**Scientist:** The target is vitellogenin-1 (vit-1) from Caenorhabditis elegans: SVCKVQKNQIRTFDDVLYNTPLTTCYSLIAKDCSEEPTFAVLSKKTEKNSEEMIIKVIRGEQEIVAQLQNEEIRVKVDGKKILSEDYSAHQIERLGESDIVIELPEGEVRFDGYTIKTQLPSYSRKNQLCGLCGNNDDESTNEFYTSDNTETKDIEEFHRSYLLKNEECE

The starting antibody Fv is: VH: EVQLVQSGAEVKKPGSSVKVSCKASGGTFSNYAISWVRQAPGQGLEWMGVIIPIFGTANYAQKFQGRVTITADESTSTAYMELSSLRSEDTAVYYCARGKYRGSWFDYWGQGTLVTVSS VL: NFMLTQPHSVSESPGKTVTISCTRSSGSIASYYVQWYQQRPGSAPTTVIYEDNQRPSGVPDRFSGSIDSSSNSASLTISGLKTEDEADYYCQSYDSSTHWVVFGGGTKLTVL

Here is the predicted structure of the unmutated complex.
């Protein structure tokens, strides 16, 4: 199953397409919401009117932040900028100047500054996934559960429940 | 303005537990790393552990593994540190501190909570 | 695990320059950022240098930080010393193998 975030749209793990205008605040894209979480994927826009994004992947022992700068992907691991020759030591693969893959425990995240593709096995963490990518339960009719696990038909309420507002963004 | 406001001073007996709270006001800390740092009288700073609230799990310094539990409540923007099996050497000021990631510098510190362990 | 070693105390006169060292026992000092904290008696620490050599807003430019890979150390330099600089100073870095934050033992700065 693949969730794709691009051009203010999300196609969920369950193949539901909807508009979600991400902001300069981080939003929760996908997370292992089991009692022992193994990963979280967050994203925000670089600027209010840009399609360019910054991705944060929390993976057990590391926080990986990536963004496009000067047409080249720049990666920080636990806040420290790392060079492409060190990517493999952090389970990151460079596919091109602006295209990387970040390994997850049971999947991967591919990112090029404008598109986020989160790929998970179809059986992995079913009904325990949360975020804007949905719960990966192979049912498109129950996709919009807010962060407090309340079903909603309101896309804006759904999106707001995963938005991480703070003093440094809007 | 962002502030980290901690619970008040406590006096505890050896063998008991203490739970200190740290509430963010004027901001949130769900996507930040929240660390707990203690300082015994006349001593230096000692890191105890960290949580990233949106992720939900904590990492602990080996010295405190098994005795400390760090949790967070995203709905109230409050982190907690619970230290069990208290001993007199656990007498210290306990600080919470916020950073943007694990290992980052702390952009805000709580005011500190004095925990006194005496018989 | 690694340790960060600081001198126990340093002293210097107003207007002069002092340097406080922070030596890493194993692993490279340059692999992860070093932070410096100032703590006055009875107060919480405050950051004076982050990410090796950056100053938070409000910290005067007479505070500077540096890394010396050859001695495997970081340094905090305070020029134009003022009496209000009298405080304890702590360096801090990170252990990637354990994901732990490590503080130096602290340095008491006395301004005579």

All structures and binding outcomes here are computed, and would need experiments to confirm them.

Numbering each chain sequentially, the first step puts aspartate in place of Ser104 and tyrosine in place of Trp105, in heavy-chain CDR3. What happens?

**Colleague:** It ranks just as poorly as the start. Neither has a reliable placement on the target, so the start remains the incumbent.

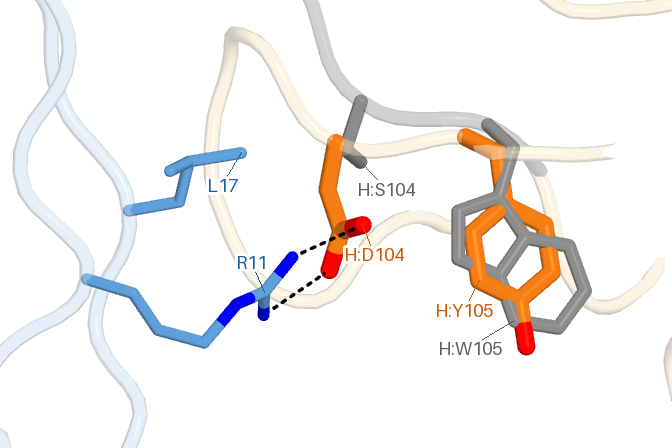
Heavy-chain Asp104 and Tyr105 with target Arg11 and Leu17, showing old side chains in gray, new ones in orange and target residues in blue. These views use one predicted model apiece and draw its polar contacts as dashes; the description keeps to bonds found in a majority of the models.

**Scientist:** And that Tyr105 mutation with arginine in place of Asn31, in heavy-chain CDR1?

**Colleague:** The ranking is unchanged. The added positive charge brings no credible interface, and the start stays.

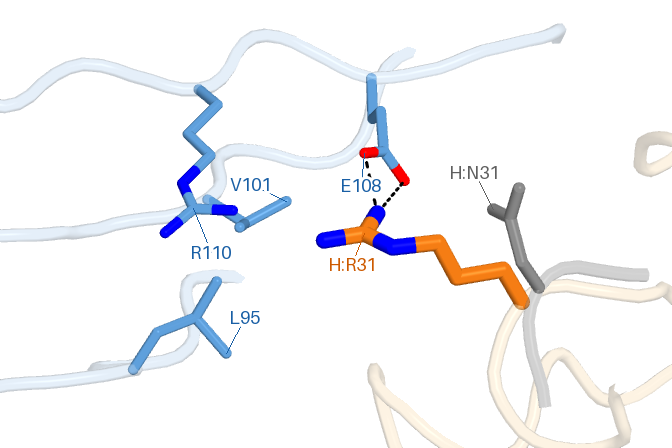
Heavy-chain Arg31 with target Leu95, Val101, Glu108 and Arg110.

**Scientist:** What about Tyr105 with threonine in place of Ala33, also in heavy-chain CDR1?

**Colleague:** It ranks equally low and is dropped. With a larger, polar side chain there, placement remains uncertain.

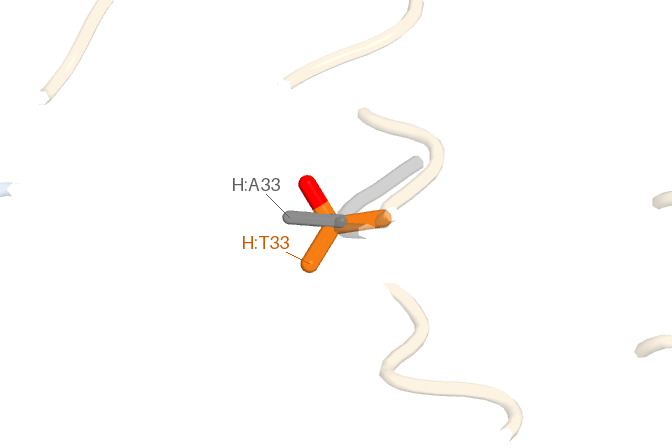
Threonine in place of heavy-chain Ala33, with no target residue close enough to draw.

**Scientist:** Or Tyr105 with glycine in place of heavy-chain Ala33?

**Colleague:** Again it ties with the start, which stays. Removing the side chain yields no dependable binding mode either.

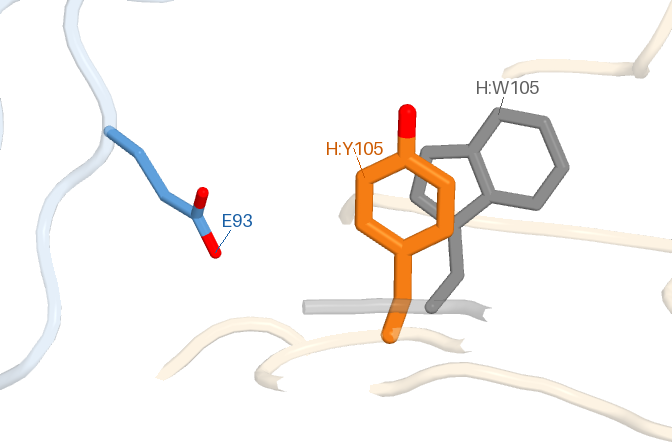
Heavy-chain Tyr105 with target Glu93.

**Scientist:** Next come aspartate in place of heavy-chain Asn31, alanine in place of Val50 in heavy-chain CDR2, and asparagine in place of Tyr32 in light-chain CDR1.

**Colleague:** Predicted affinity is far higher, making this the incumbent. A defined interface appears, where heavy-chain Asp31 forms a salt bridge with target Lys56 and rests against target Leu164. Heavy-chain Ala50 has no lasting target contact, and light-chain Asn32 only grazes target Lys80. The charge pairing looks favorable, but this step cannot apportion credit.

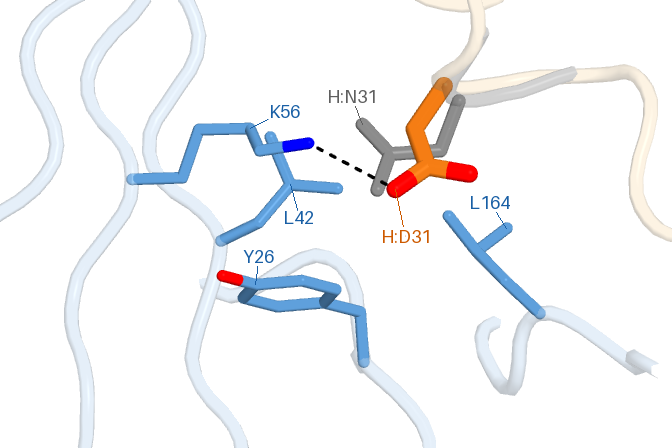
Heavy-chain Asp31 with target Tyr26, Leu42, Lys56 and Leu164.

**Scientist:** In the CDR3 loops, what about histidine in place of heavy-chain Tyr101, lysine in place of heavy-chain Arg102, and arginine in place of light-chain Tyr94?

**Colleague:** That ranks far worse and is discarded. In the incumbent, Tyr101 lies against target Gly79, while Arg102 contacts target Glu61 and Asp78 and hydrogen-bonds through its backbone to target Glu63. Tyr94 hydrogen-bonds to that same Asp78. Afterward, no placement is trustworthy. This acidic patch may need particular shapes more than extra positive charge.

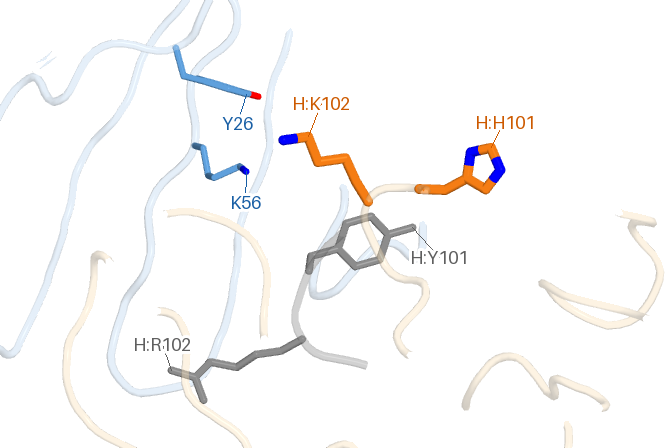
Heavy-chain His101 and Lys102 with target Tyr26 and Lys56.

**Scientist:** How about asparagine in place of both Thr28 in heavy-chain CDR1 and Arg98 in heavy-chain CDR3, with tryptophan in place of Tyr33 in light-chain CDR1?

**Colleague:** Predicted affinity decreases sharply, so the incumbent holds. Beforehand, Thr28 hydrogen-bonds to target Asn166 and Tyr33 leans on target Lys80; afterward, the whole arrangement is uncertain. Arg98 has no persistent target contact, though it might support its loop. Any of these mutations could be responsible.

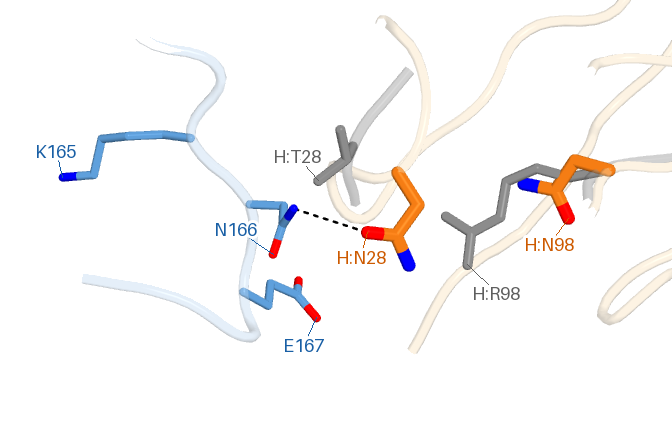
Heavy-chain Asn28 and Asn98 with target Lys165, Asn166 and Glu167.

**Scientist:** Suppose valine returns in place of heavy-chain Ala50 and tyrosine in place of light-chain Asn32, alongside tyrosine in place of heavy-chain Trp105?

**Colleague:** It is a much poorer predicted binder and is set aside. The defined interface disappears, although the incumbent's Ala50 and Trp105 make no steady contact and Asn32 merely brushes target Lys80. Those contacts don't explain so large a loss.

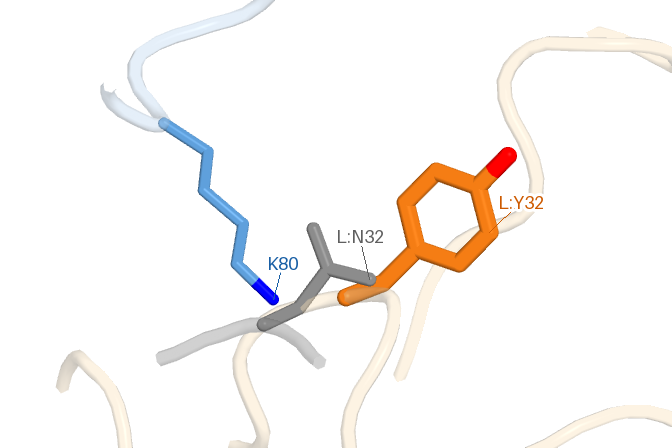
Light-chain Tyr32 with target Lys80.

**Scientist:** Now a heavy-chain step: asparagine in place of Asp31, valine in place of Ala50, lysine in place of Thr57 in CDR2, and tyrosine in place of Trp105.

**Colleague:** This ranks higher and becomes the incumbent. Asn31 trades the salt bridge for a hydrogen bond from its backbone to target Lys56, still touching target Leu164. Lys57, like threonine, just skims target Pro37, and positions 50 and 105 stay unengaged. Elsewhere, heavy-chain Tyr32 gains a hydrogen bond to target Glu168 and heavy-chain Ile52 meets target Glu63, while heavy-chain Phe55 leaves target Gly60.

So the salt bridge appears dispensable. Since Val50 and Tyr105 are tolerated here, bulky light-chain Tyr32 becomes the likeliest cause of the previous loss.

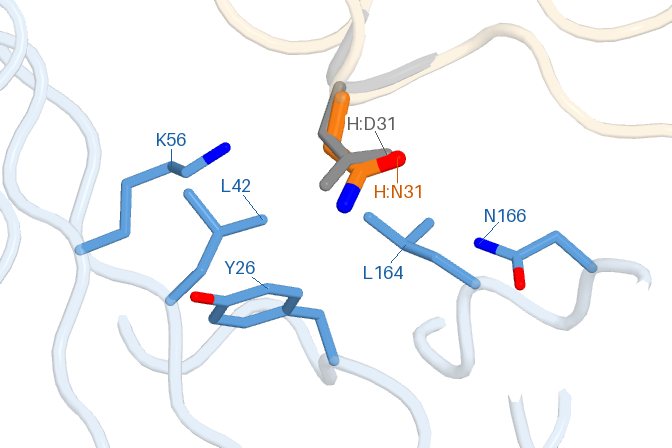
Heavy-chain Asn31 with target Tyr26, Leu42, Lys56, Leu164 and Asn166.

**Scientist:** What follows from threonine in place of heavy-chain Lys57, plus arginine in place of Lys100 in heavy-chain CDR3?

**Colleague:** Predicted affinity is far lower, so both lysines stay. Lys57 scarcely reaches target Pro37, and Lys100 only brushes target Lys56 and Glu63, yet the mutant has no convincing placement. Thr57 is compatible with an earlier interface, so arginine's broader tip may be the problem, but that is unproven.

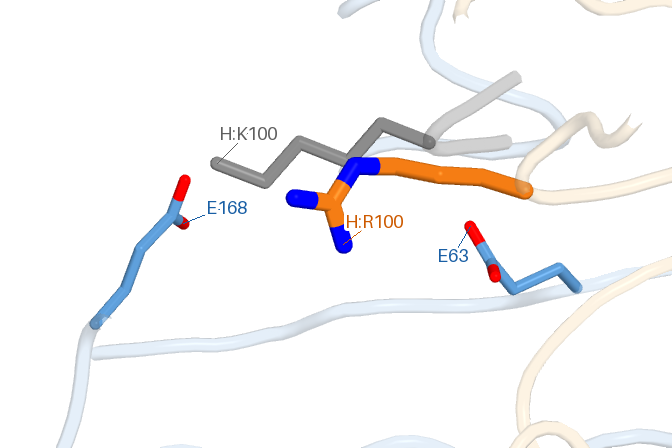
Heavy-chain Arg100 with target Glu63 and Glu168.

**Scientist:** And proline in place of heavy-chain Thr28, with tryptophan in place of light-chain Tyr33?

**Colleague:** The pair ranks lower, leaving the incumbent standing. Pro28 keeps contact with target Asn166 and adds Glu168; Trp33 keeps target Lys80 and adds Gly79. However, heavy-chain Tyr32 loses its hydrogen bond, heavy-chain Asn59 leaves target Glu61, and heavy-chain Glu1 approaches target Glu167 and Glu168. Those losses and the like-charge repulsion may outweigh the extra packing.

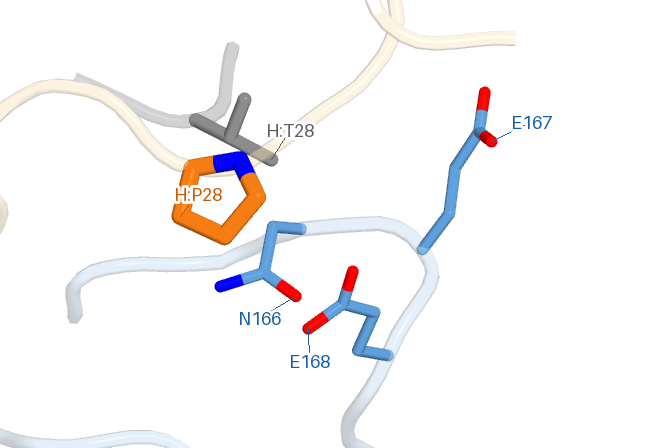
Heavy-chain Pro28 with target Asn166, Glu167 and Glu168.

**Scientist:** What if that Pro28 mutation comes with serine in place of Gly99 and isoleucine in place of Tyr108, both in heavy-chain CDR3?

**Colleague:** Predicted affinity increases greatly, and all three enter the incumbent. Pro28 again reaches target Glu168 as well as Asn166. The backbone of heavy-chain Gly27 gains a hydrogen bond to target Glu167, and light-chain His99 meets target Gln62, although heavy-chain Tyr32 loses its bond to target Glu168.

Neither mutated CDR3 position steadily touches the target, before or after. They may shape their loop while proline stiffens CDR1, but no mutation earns the credit alone.

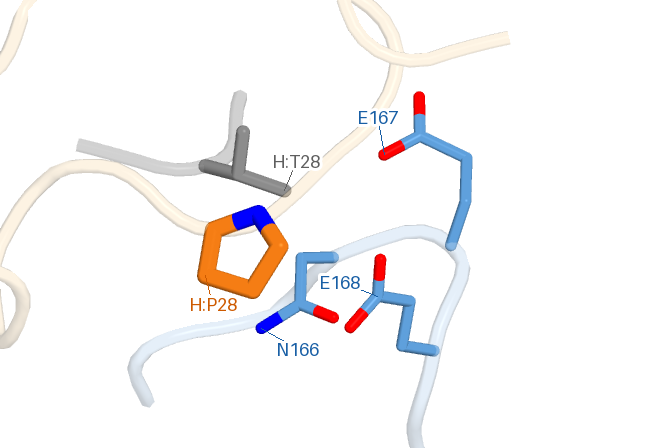
Proline in place of heavy-chain Thr28, with target Asn166, Glu167 and Glu168.

**Scientist:** Next door, what does arginine in place of heavy-chain Gly27 do?

**Colleague:** It ranks worse, so glycine stays. Arginine lies against target Asn166 and Glu167, but the backbone hydrogen bond is gone. Heavy-chain Pro28 shifts from target Asn166 and Glu168 to Lys165, and heavy-chain Ser30 loses target Leu164. Glycine probably permits a backbone fit that new contacts elsewhere cannot replace.

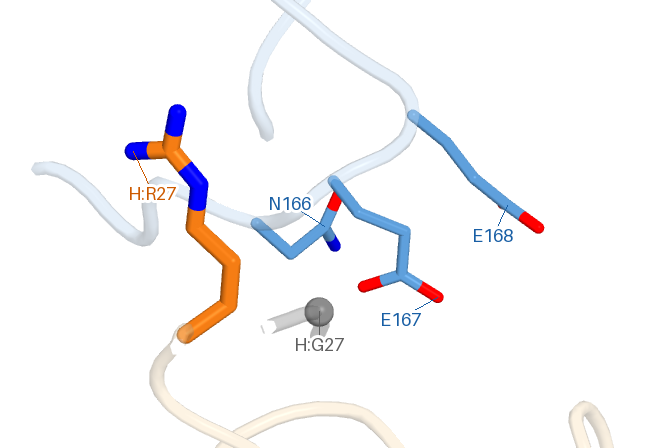
Heavy-chain Arg27 with target Asn166, Glu167 and Glu168.

**Scientist:** And tyrosine in place of Phe55, in heavy-chain CDR2?

**Colleague:** Predicted affinity is about the same, and phenylalanine is retained. Both rings nestle against target Pro37, Thr38, Phe39 and Ile58, and both backbones hydrogen-bond to target Lys31. The hydroxyl adds bonds to the target backbone at Pro37 and Gly60, while target Asp78 gains a salt bridge with heavy-chain Arg102 and a hydrogen bond with light-chain His99. The cost of stripping water from polar groups may cancel these gains.

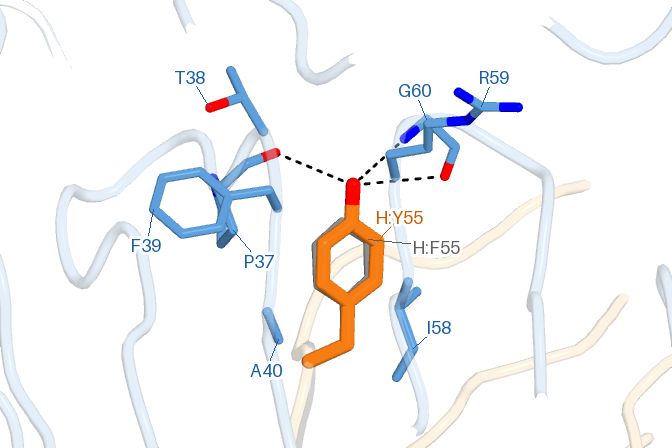
Heavy-chain Tyr55 with target Pro37, Thr38, Phe39, Ile58 and Gly60.

**Scientist:** Which design ranks best overall?

**Colleague:** The one with heavy-chain Pro28, Lys57, Ser99, Tyr105 and Ile108, plus light-chain Asn32. It is a far better predicted binder than the start, with a confidently modelled interface: VH: EVQLVQSGAEVKKPGSSVKVSCKASGGPFSNYAISWVRQAPGQGLEWMGVIIPIFGKANYAQKFQGRVTITADESTSTAYMELSSLRSEDTAVYYCARSKYRGSYFDIWGQGTLVTVSS VL: NFMLTQPHSVSESPGKTVTISCTRSSGSIASNYVQWYQQRPGSAPTTVIYEDNQRPSGVPDRFSGSIDSSSNSASLTISGLKTEDEADYYCQSYDSSTHWVVFGGGTKLTVL

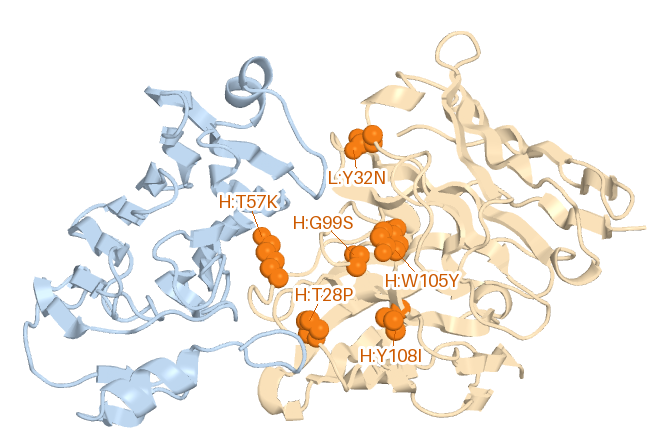
The final complex, with the target pale blue, the binder pale orange and side chains that differ from the start as orange spheres.

**Scientist:** So what does this target want?

**Colleague:** The predictions favor hydrophobic side chains at heavy-chain 52, 54 and 55, against target Leu28, Phe39, Leu42 and Ile58, with phenylalanine or tyrosine at 55. They favor keeping heavy-chain Tyr101 and Arg102 and light-chain Tyr94 at the acidic patch of target Glu61, Glu63 and Asp78. Heavy-chain Gly27 and Pro28 suit target Asn166 through Glu168, at least alongside heavy-chain Ser99 and Ile108. Near target Lys80, light-chain Asn32 and Tyr33 are preferred, while target Lys56 accepts asparagine or aspartate at heavy-chain 31.

They disfavor arginine at heavy-chain 27 and, less certainly because the mutations come in groups, arginine at heavy-chain 100 or light-chain 94 and bulkier residues at light-chain 32 and 33. Extra contacts or complementary charge alone do not ensure higher predicted affinity.